# Designing a minibinder for a DUF6894 protein

The target is a DUF6894 domain-containing protein from Sphingomonadaceae.

Target sequence: MARYFFNTADNRHEPDSEGTELADHAAARKHAIIFAGQIMHGEPAVLWDGRDFVVDVTNERGLMLFRLTAYVTNAPAGGDTK

Starting binder: SYPRRVVRRLQARARDLVRQAREALGDKARIRELYRELVAAAKAAEEKVKLDDEAVTQVQMASQLARRLIRRVLRDS

Co-folded model of the target and the binder:
């Protein structure tokens, strides 16, 4: 068991002050995927306002363990519209 | 069963606490109180379902999402 902190950034950096007790790094990776997916589901603007969405996972000592980044690249307008 | 009821009750509580935080925009002390209530409720729920890994995940996720939303309201206040 260890405490992991899931810090997010879109237009602003939002630290996780509480953290979450998880079994290991593999659990932290799964948690990051689920957390990011649920944020994007509930707040789609995190991807569509011209910026990347980032989850930085740190341990209790503040060491960054990994970073999850999601972004969208738009295609040129008018491709398949009649 | 009982873990699913605990999860549903926490999810509903989290949504209600977020709603109250939004209504309290500008009142930092009230928003901080709502944040602490969320953290405490989530810890209690997690303990109740600690033997059910999926329920623990659902409680942790509901807590983390609601904490994010309440902190955003606090920053805007």
């Amino acid at each position: 068991m260890a405490r992991y902190f899931f810090n997010t950034a879109d237009n602003r950096h939002e630290p996780d002050s509480e953290g979450t007790e998880l079994a290991d790094h593999a659990a932290a990776r799964k948690h990051a995927i689920i957390f990011a997916g649920q944020i994007m589901h509930g707040e789609p603007a995190v991807l569509w306002d011209g910026r990347d969405f980032v989850v930085d996972v740190t341990n209790e000592r503040g060491l960054m363990l990994f970073r999850l980044t999601a972004y969208v690249t738009n295609a040129p307008a008018g491709g398949d519209t009649k | 069963s009982y873990p699913r009821r605990v999860v549903r009750r926490l999810q509903a509580r989290a949504r209600d606490l977020v709603r109250q935080a939004r209504e309290a925009l500008g009142d930092k002390a009230r928003i901080r109180e709502l944040y602490r209530e969320l953290v405490a409720a989530a810890k209690a729920a997690e303990e109740k379902v600690k033997l059910d890994d999926e329920a623990v995940t659902q409680v942790q996720m509901a807590s983390q999402l609601a904490r994010r939303l309440i902190r955003r309201v606090l920053r805007d206040s």

Every structure and binding outcome here comes from prediction, and none has been measured.

## Step 1: R68M

Binder R68 forms salt bridges with target D10, E14 and E43, hydrogen-bonds to T8 and touches I39. What happens with methionine there?

Predicted affinity falls sharply, so the starting design remains the template, the best design so far. The variant cannot be placed reliably on the target, possibly because methionine lacks arginine's charge and hydrogen-bond donors.

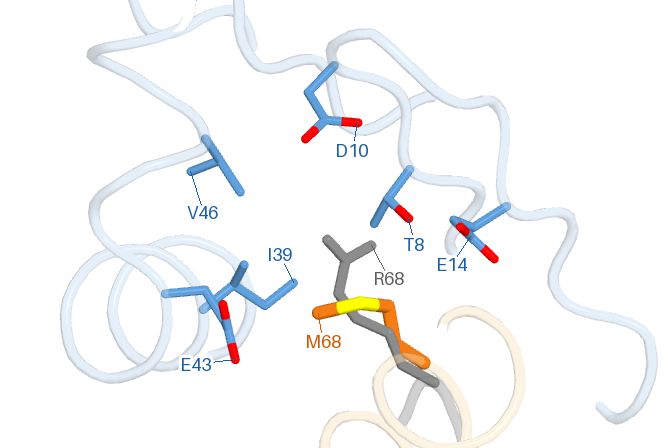
R68M, with the old side chain gray, the new one orange, and target residues including T8, E14 and E43 blue. Dashes in these pictures mark polar contacts in a single prediction; some don't hold up in repeat predictions, and the text doesn't count them.

## Step 2: Q64H

Binder Q64 lies against target F6 and F35 and hydrogen-bonds to D16 and H31. How does histidine compare?

Predicted affinity holds steady, and the template keeps Q64. Histidine reaches the same residues and still bonds to H31, which may explain the tie, although binder R68 and R72 lose their bridges to target D10.

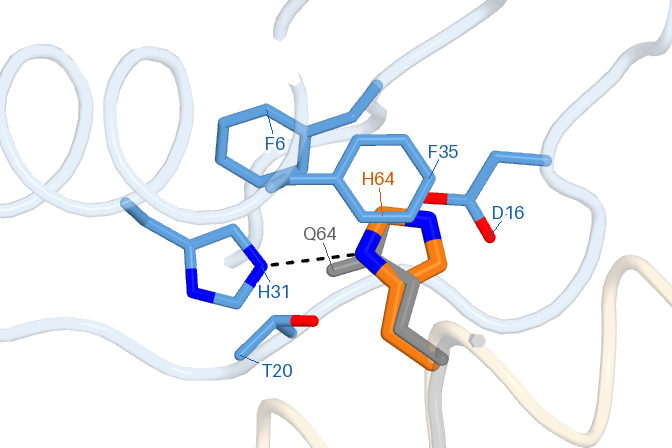
Q64H among target F6, D16, H31 and F35.

## Step 3: R68N

Can asparagine stand in for binder R68 beside target T8, D10, E14 and E43?

Predicted affinity falls steeply, and R68 stays. No dependable bound structure emerges. Asparagine is polar, but probably too short and too lacking in charge for this acidic patch.

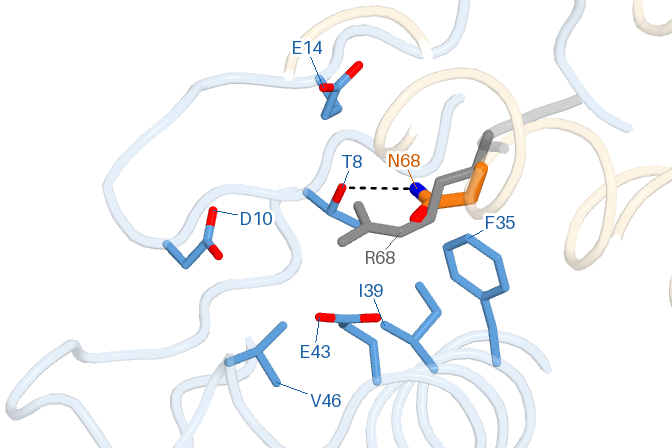
R68N beside target T8, D10, E14 and E43.

## Step 4: R68D and R75E

Binder R68 and R75 both pair with target E14, and R75 also rests against the positive target R12. What does reversing both binder charges do?

The pair is dropped after a large fall in predicted affinity, with no convincing placement on the target. Repulsion between binder D68 and the acidic patch is plausible, but neither substitution is tested alone.

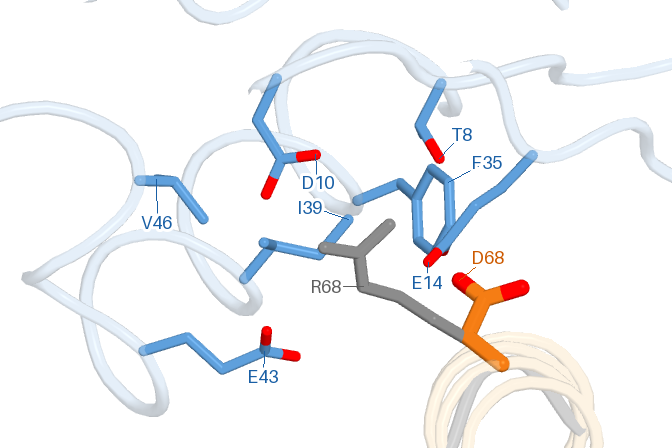
R68D, laid onto the template's pose, near target D10, E14 and E43.

## Step 5: Q60K and R75K

Binder Q60 touches target T20 and bonds to the E21 backbone, while binder R75 meets target R12 and E14. How do lysines fare?

Predicted affinity falls, and neither is kept. K60 preserves the glutamine's contacts, but K75 only grazes the target, and binder R67 switches from target D16 to E18. The lost salt bridges may outweigh those gained, though the cause is not isolated.

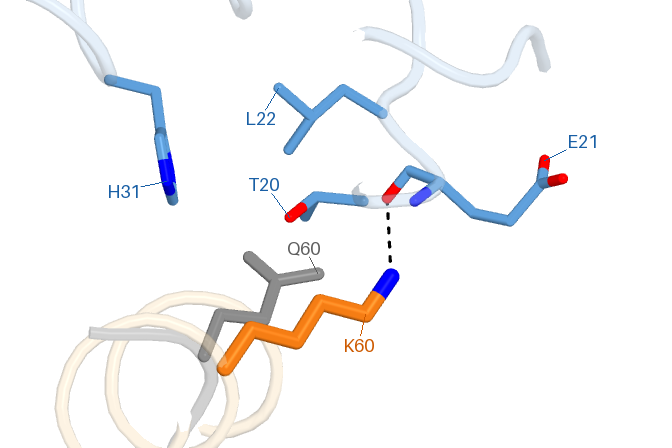
Q60K near target T20, E21 and H31.

## Step 6: T57F

Binder T57 only brushes I34 on a target helix. What does phenylalanine change?

Predicted affinity rises sharply, and T57F enters the template. The ring lies against target H31 and I34, probably burying surface that the small threonine leaves uncovered.

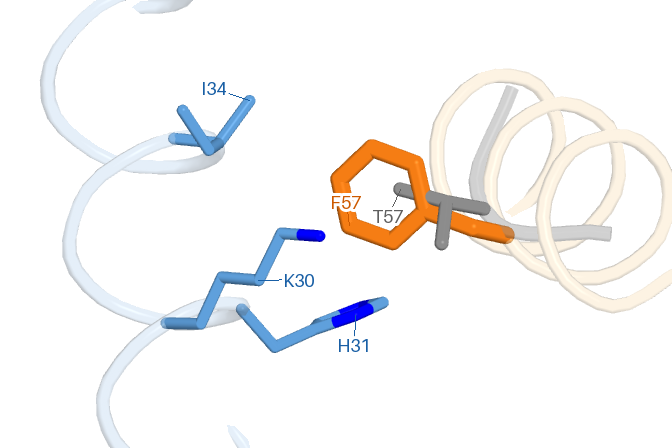
T57F beside target K30, H31 and I34.

## Step 7: V39R and R71Y

V39, on the binder's second helix, touches target E18, while R71, on its third, skims target E14, P15 and S17. What follows from replacing both?

Predicted affinity rises, and both substitutions carry forward. R39 adds a salt bridge to target E18, and Y71 settles against target E14 and P15, while binder Y35 loses its contacts. Charge pairing, loop packing or both could account for the gain.

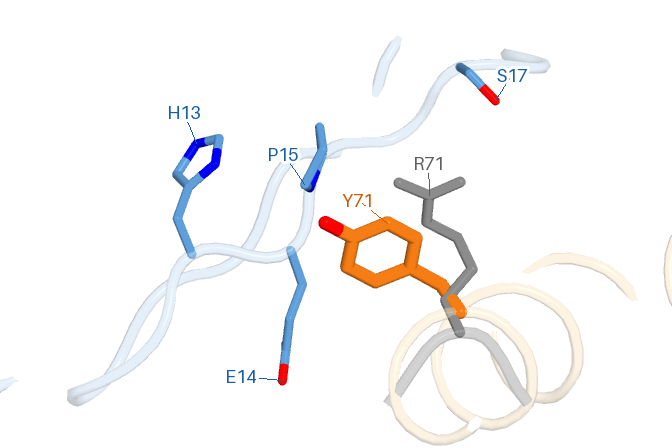
R71Y beside target E14, P15 and S17.

## Step 8: F57P and L69R

Binder F57 now rests on target K30 and I34, and binder L69 hardly reaches target E43. What is the net effect of these substitutions?

Predicted affinity is about level, so the template stands. P57 makes no lasting contact, while R69 gains a salt bridge to target E43. A loss and a gain may be cancelling.

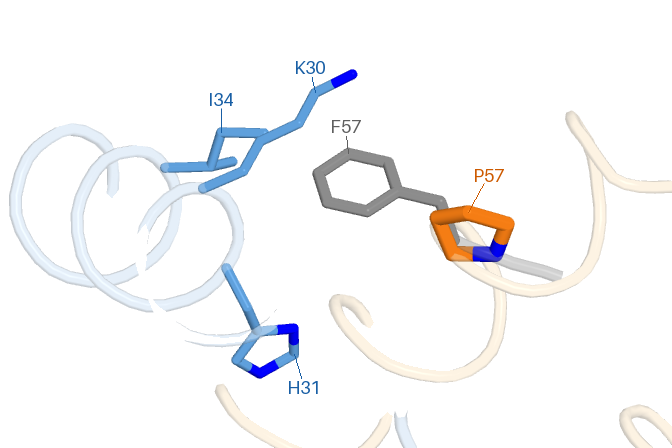
F57P near target K30, H31 and I34.

## Step 9: Q64V

Binder Q64 touches target F6 and F35 and now bonds to D16, T20 and H31. Does valine suit this site?

Predicted affinity falls a long way, and Q64 stays. Of those contacts, valine retains only F35, suggesting that it is too short to fill the site.

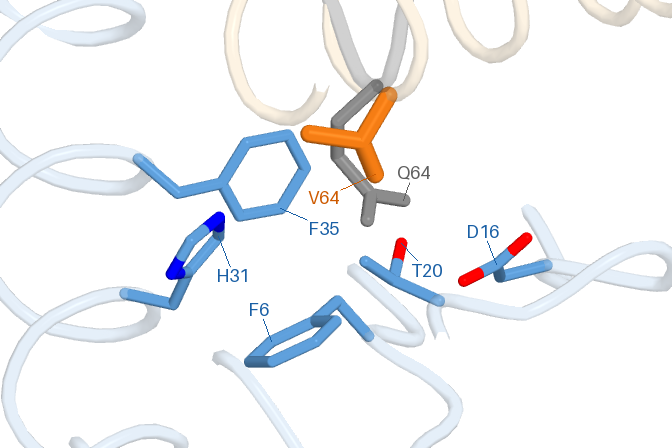
Q64V among target F6, T20, H31 and F35.

## Step 10: R68Y and Y71R

Binder R68 bridges to target E14 and E43 and bonds to T8, while binder Y71 covers target E14 and P15. What if they trade places?

The swap is rejected, with a steep fall in predicted affinity. Y68 touches target T8, F35 and I39 without the polar bonds. R71 pairs with target E14, but apparently cannot replace the charge at 68.

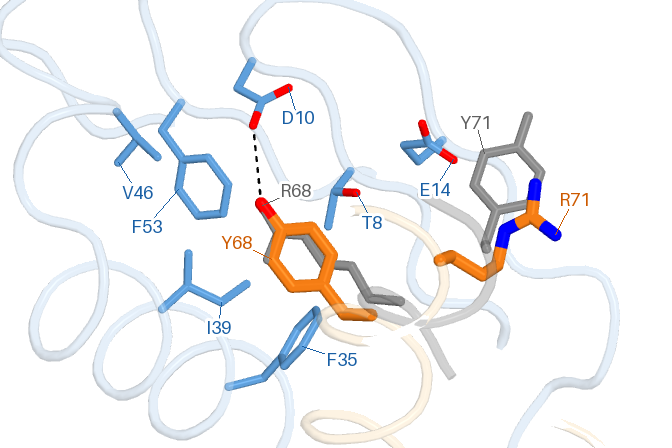
The R68Y and Y71R variant near target T8, E14, F35 and I39.

## Step 11: Q64M

Binder Q64 combines hydrogen bonds with packing against target F6 and F35. How does methionine do in its place?

Predicted affinity rises, and the template takes Q64M. Methionine fits against target F6, H31 and F35, and binder Q60 gains a hydrogen bond to that histidine. A flexible, nonpolar chain among these rings seems worth more than glutamine's hydrogen bonds.

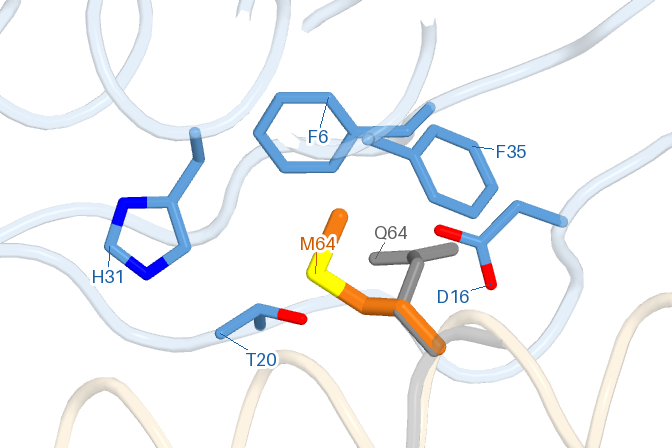
Q64M among target F6, H31 and F35.

## Step 12: Y71F

Binder Y71 leans on target E14 and P15. Does removing its hydroxyl matter?

Predicted affinity hardly moves, and Y71 is retained. Phenylalanine makes the same contacts, so the hydroxyl appears dispensable.

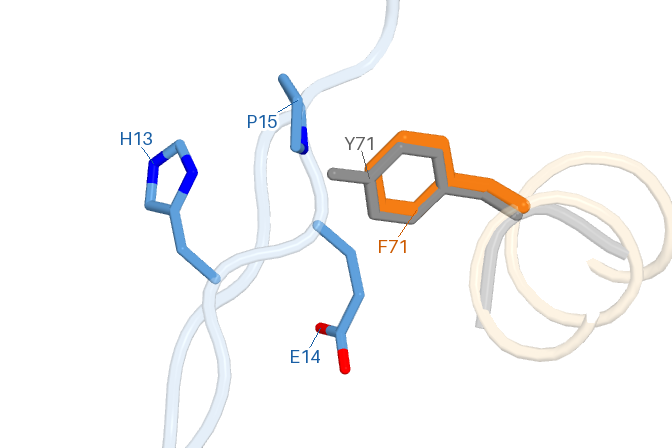
Y71F beside target H13, E14 and P15.

## Step 13: Y71E

What if glutamate replaces that binder ring against target E14 and P15?

Predicted affinity is again essentially unchanged, and the template stays. E71 hydrogen-bonds to target S17 but sits near the negative D16. The new bonds may offset lost packing, or this position may contribute little.

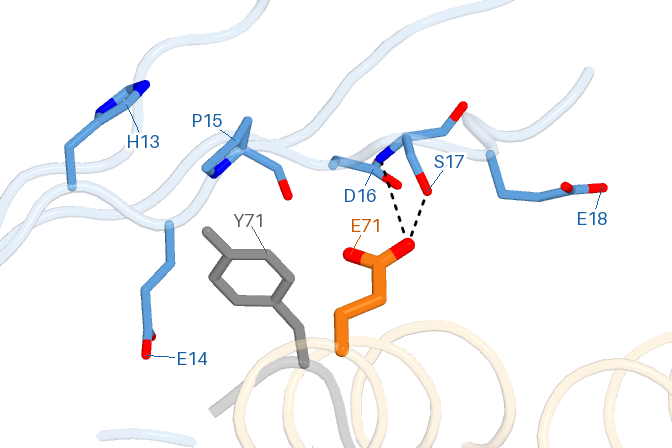
Y71E near target P15, D16 and S17.

## Step 14: D16E and R68W

The binder's own D16 has no stable target contact, while its R68 engages target T8, E14, I39 and E43. How does this pair of substitutions fare?

Predicted affinity falls heavily, and both are discarded. Binder E16 stays out of the interface. W68 keeps a bond to target T8 and packs broadly, reaching F35 and V46, so the missing salt bridges are the likeliest cause.

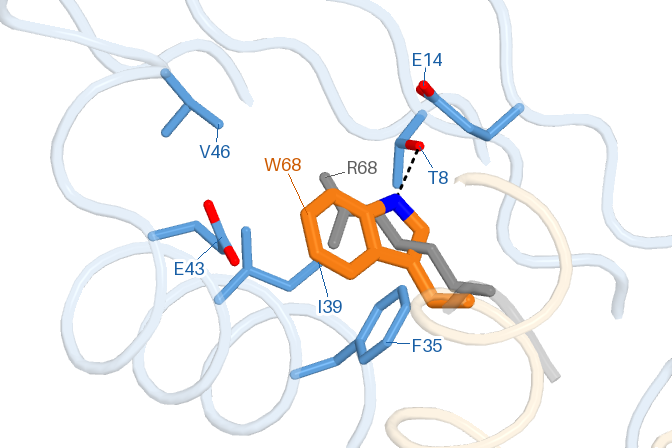
R68W among target T8, F35, E43 and V46.

## Step 15: M64I

Binder M64 sits against target F6, H31 and F35. Is isoleucine interchangeable with it?

A large fall in predicted affinity leaves M64 in place. Isoleucine touches F6 and F35 but, like valine, misses H31. Glutamine, histidine and methionine all reach it, suggesting that short chains branched near the backbone fit poorly.

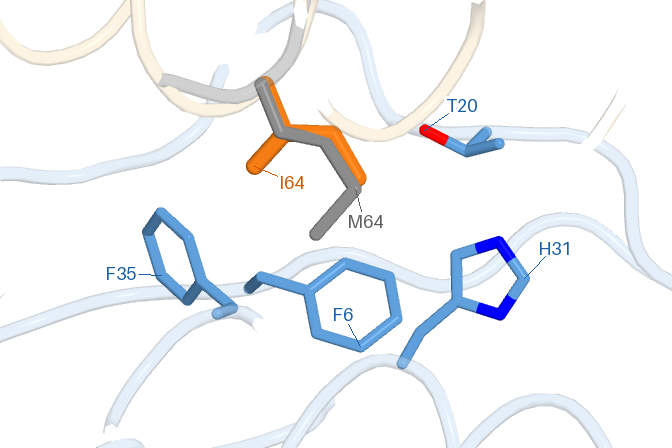
M64I among target F6, H31 and F35.

## Step 16: R68N

Binder R68 still bonds to target T8, E14 and E43. How does asparagine behave in the current template?

Predicted affinity falls sharply, and R68 remains. N68 hydrogen-bonds to target T8 and touches F35 but forms no salt bridges, again pointing to a need for positive charge.

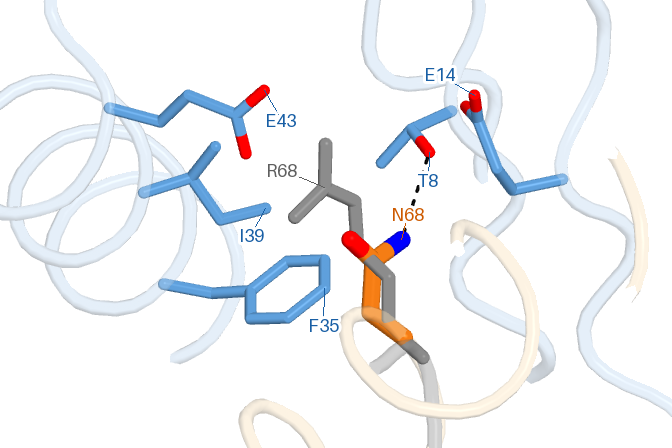
R68N near target T8, E14, F35 and E43.

## Step 17: L65Y

Binder L65 contacts target F35 and Q38. What does a larger, aromatic side chain do?

With tyrosine, predicted affinity falls, so leucine stays. Y65 touches target Q38 and I39 but loses F35, perhaps because the ring cannot sit where leucine does.

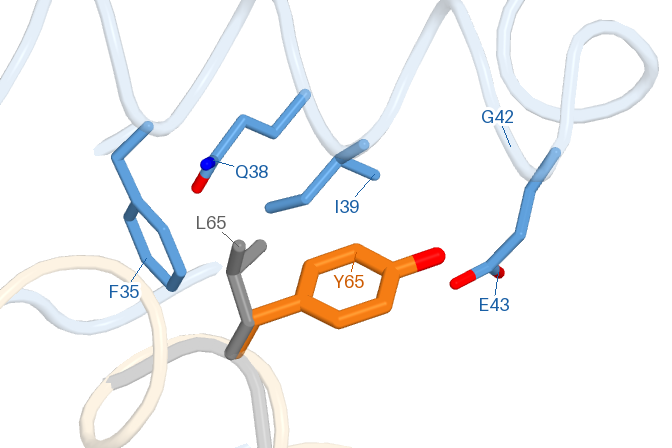
L65Y beside target F35, Q38 and I39.

## Step 18: R39K

Binder R39 lies against target E18 and forms a salt bridge with it. Can lysine do the same?

Predicted affinity stays about level, and the template keeps R39. Lysine preserves both interactions, so either positive side chain seems to serve.

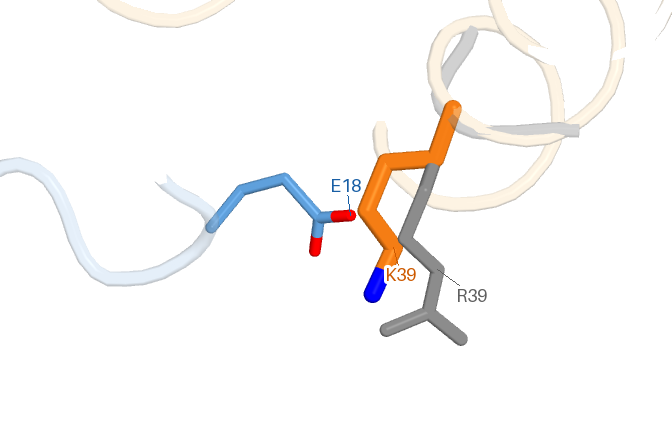
R39K beside target E18.

## What the predictions favor

The best design carries V39R, T57F, Q64M and R71Y, and its predicted affinity is far above that of the start.

Final binder: SYPRRVVRRLQARARDLVRQAREALGDKARIRELYRELRAAAKAAEEKVKLDDEAVFQVQMASMLARRLIYRVLRDS

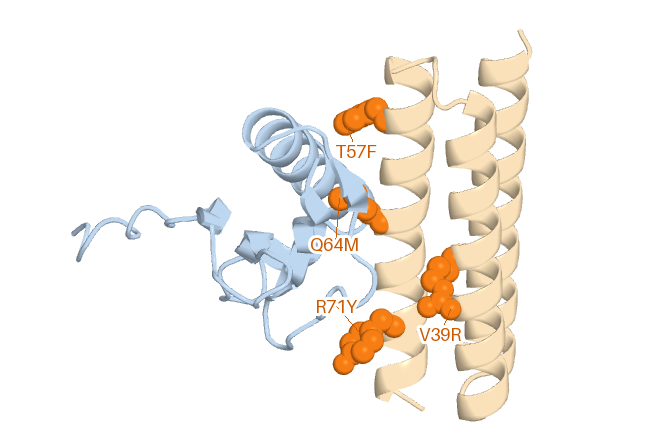
The final complex, with the target pale blue, the binder pale orange and the substituted side chains as orange spheres.

The binder's third helix carries most of the modelled interface. The predictions strongly favor arginine at 68, reaching target E14 and E43, with binder R67, R72 and R75 adding further salt bridges. Against the target helix they favor nonpolar packing: phenylalanine over threonine at 57, methionine at 64 and leucine at 65, alongside the untested binder M61.

The edges are more forgiving. Binder position 39 accepts arginine or lysine opposite target E18, and position 71 tolerates tyrosine, phenylalanine or glutamate. The predictions argue against neutral or acidic residues at 68, valine or isoleucine at 64, and tyrosine at 65.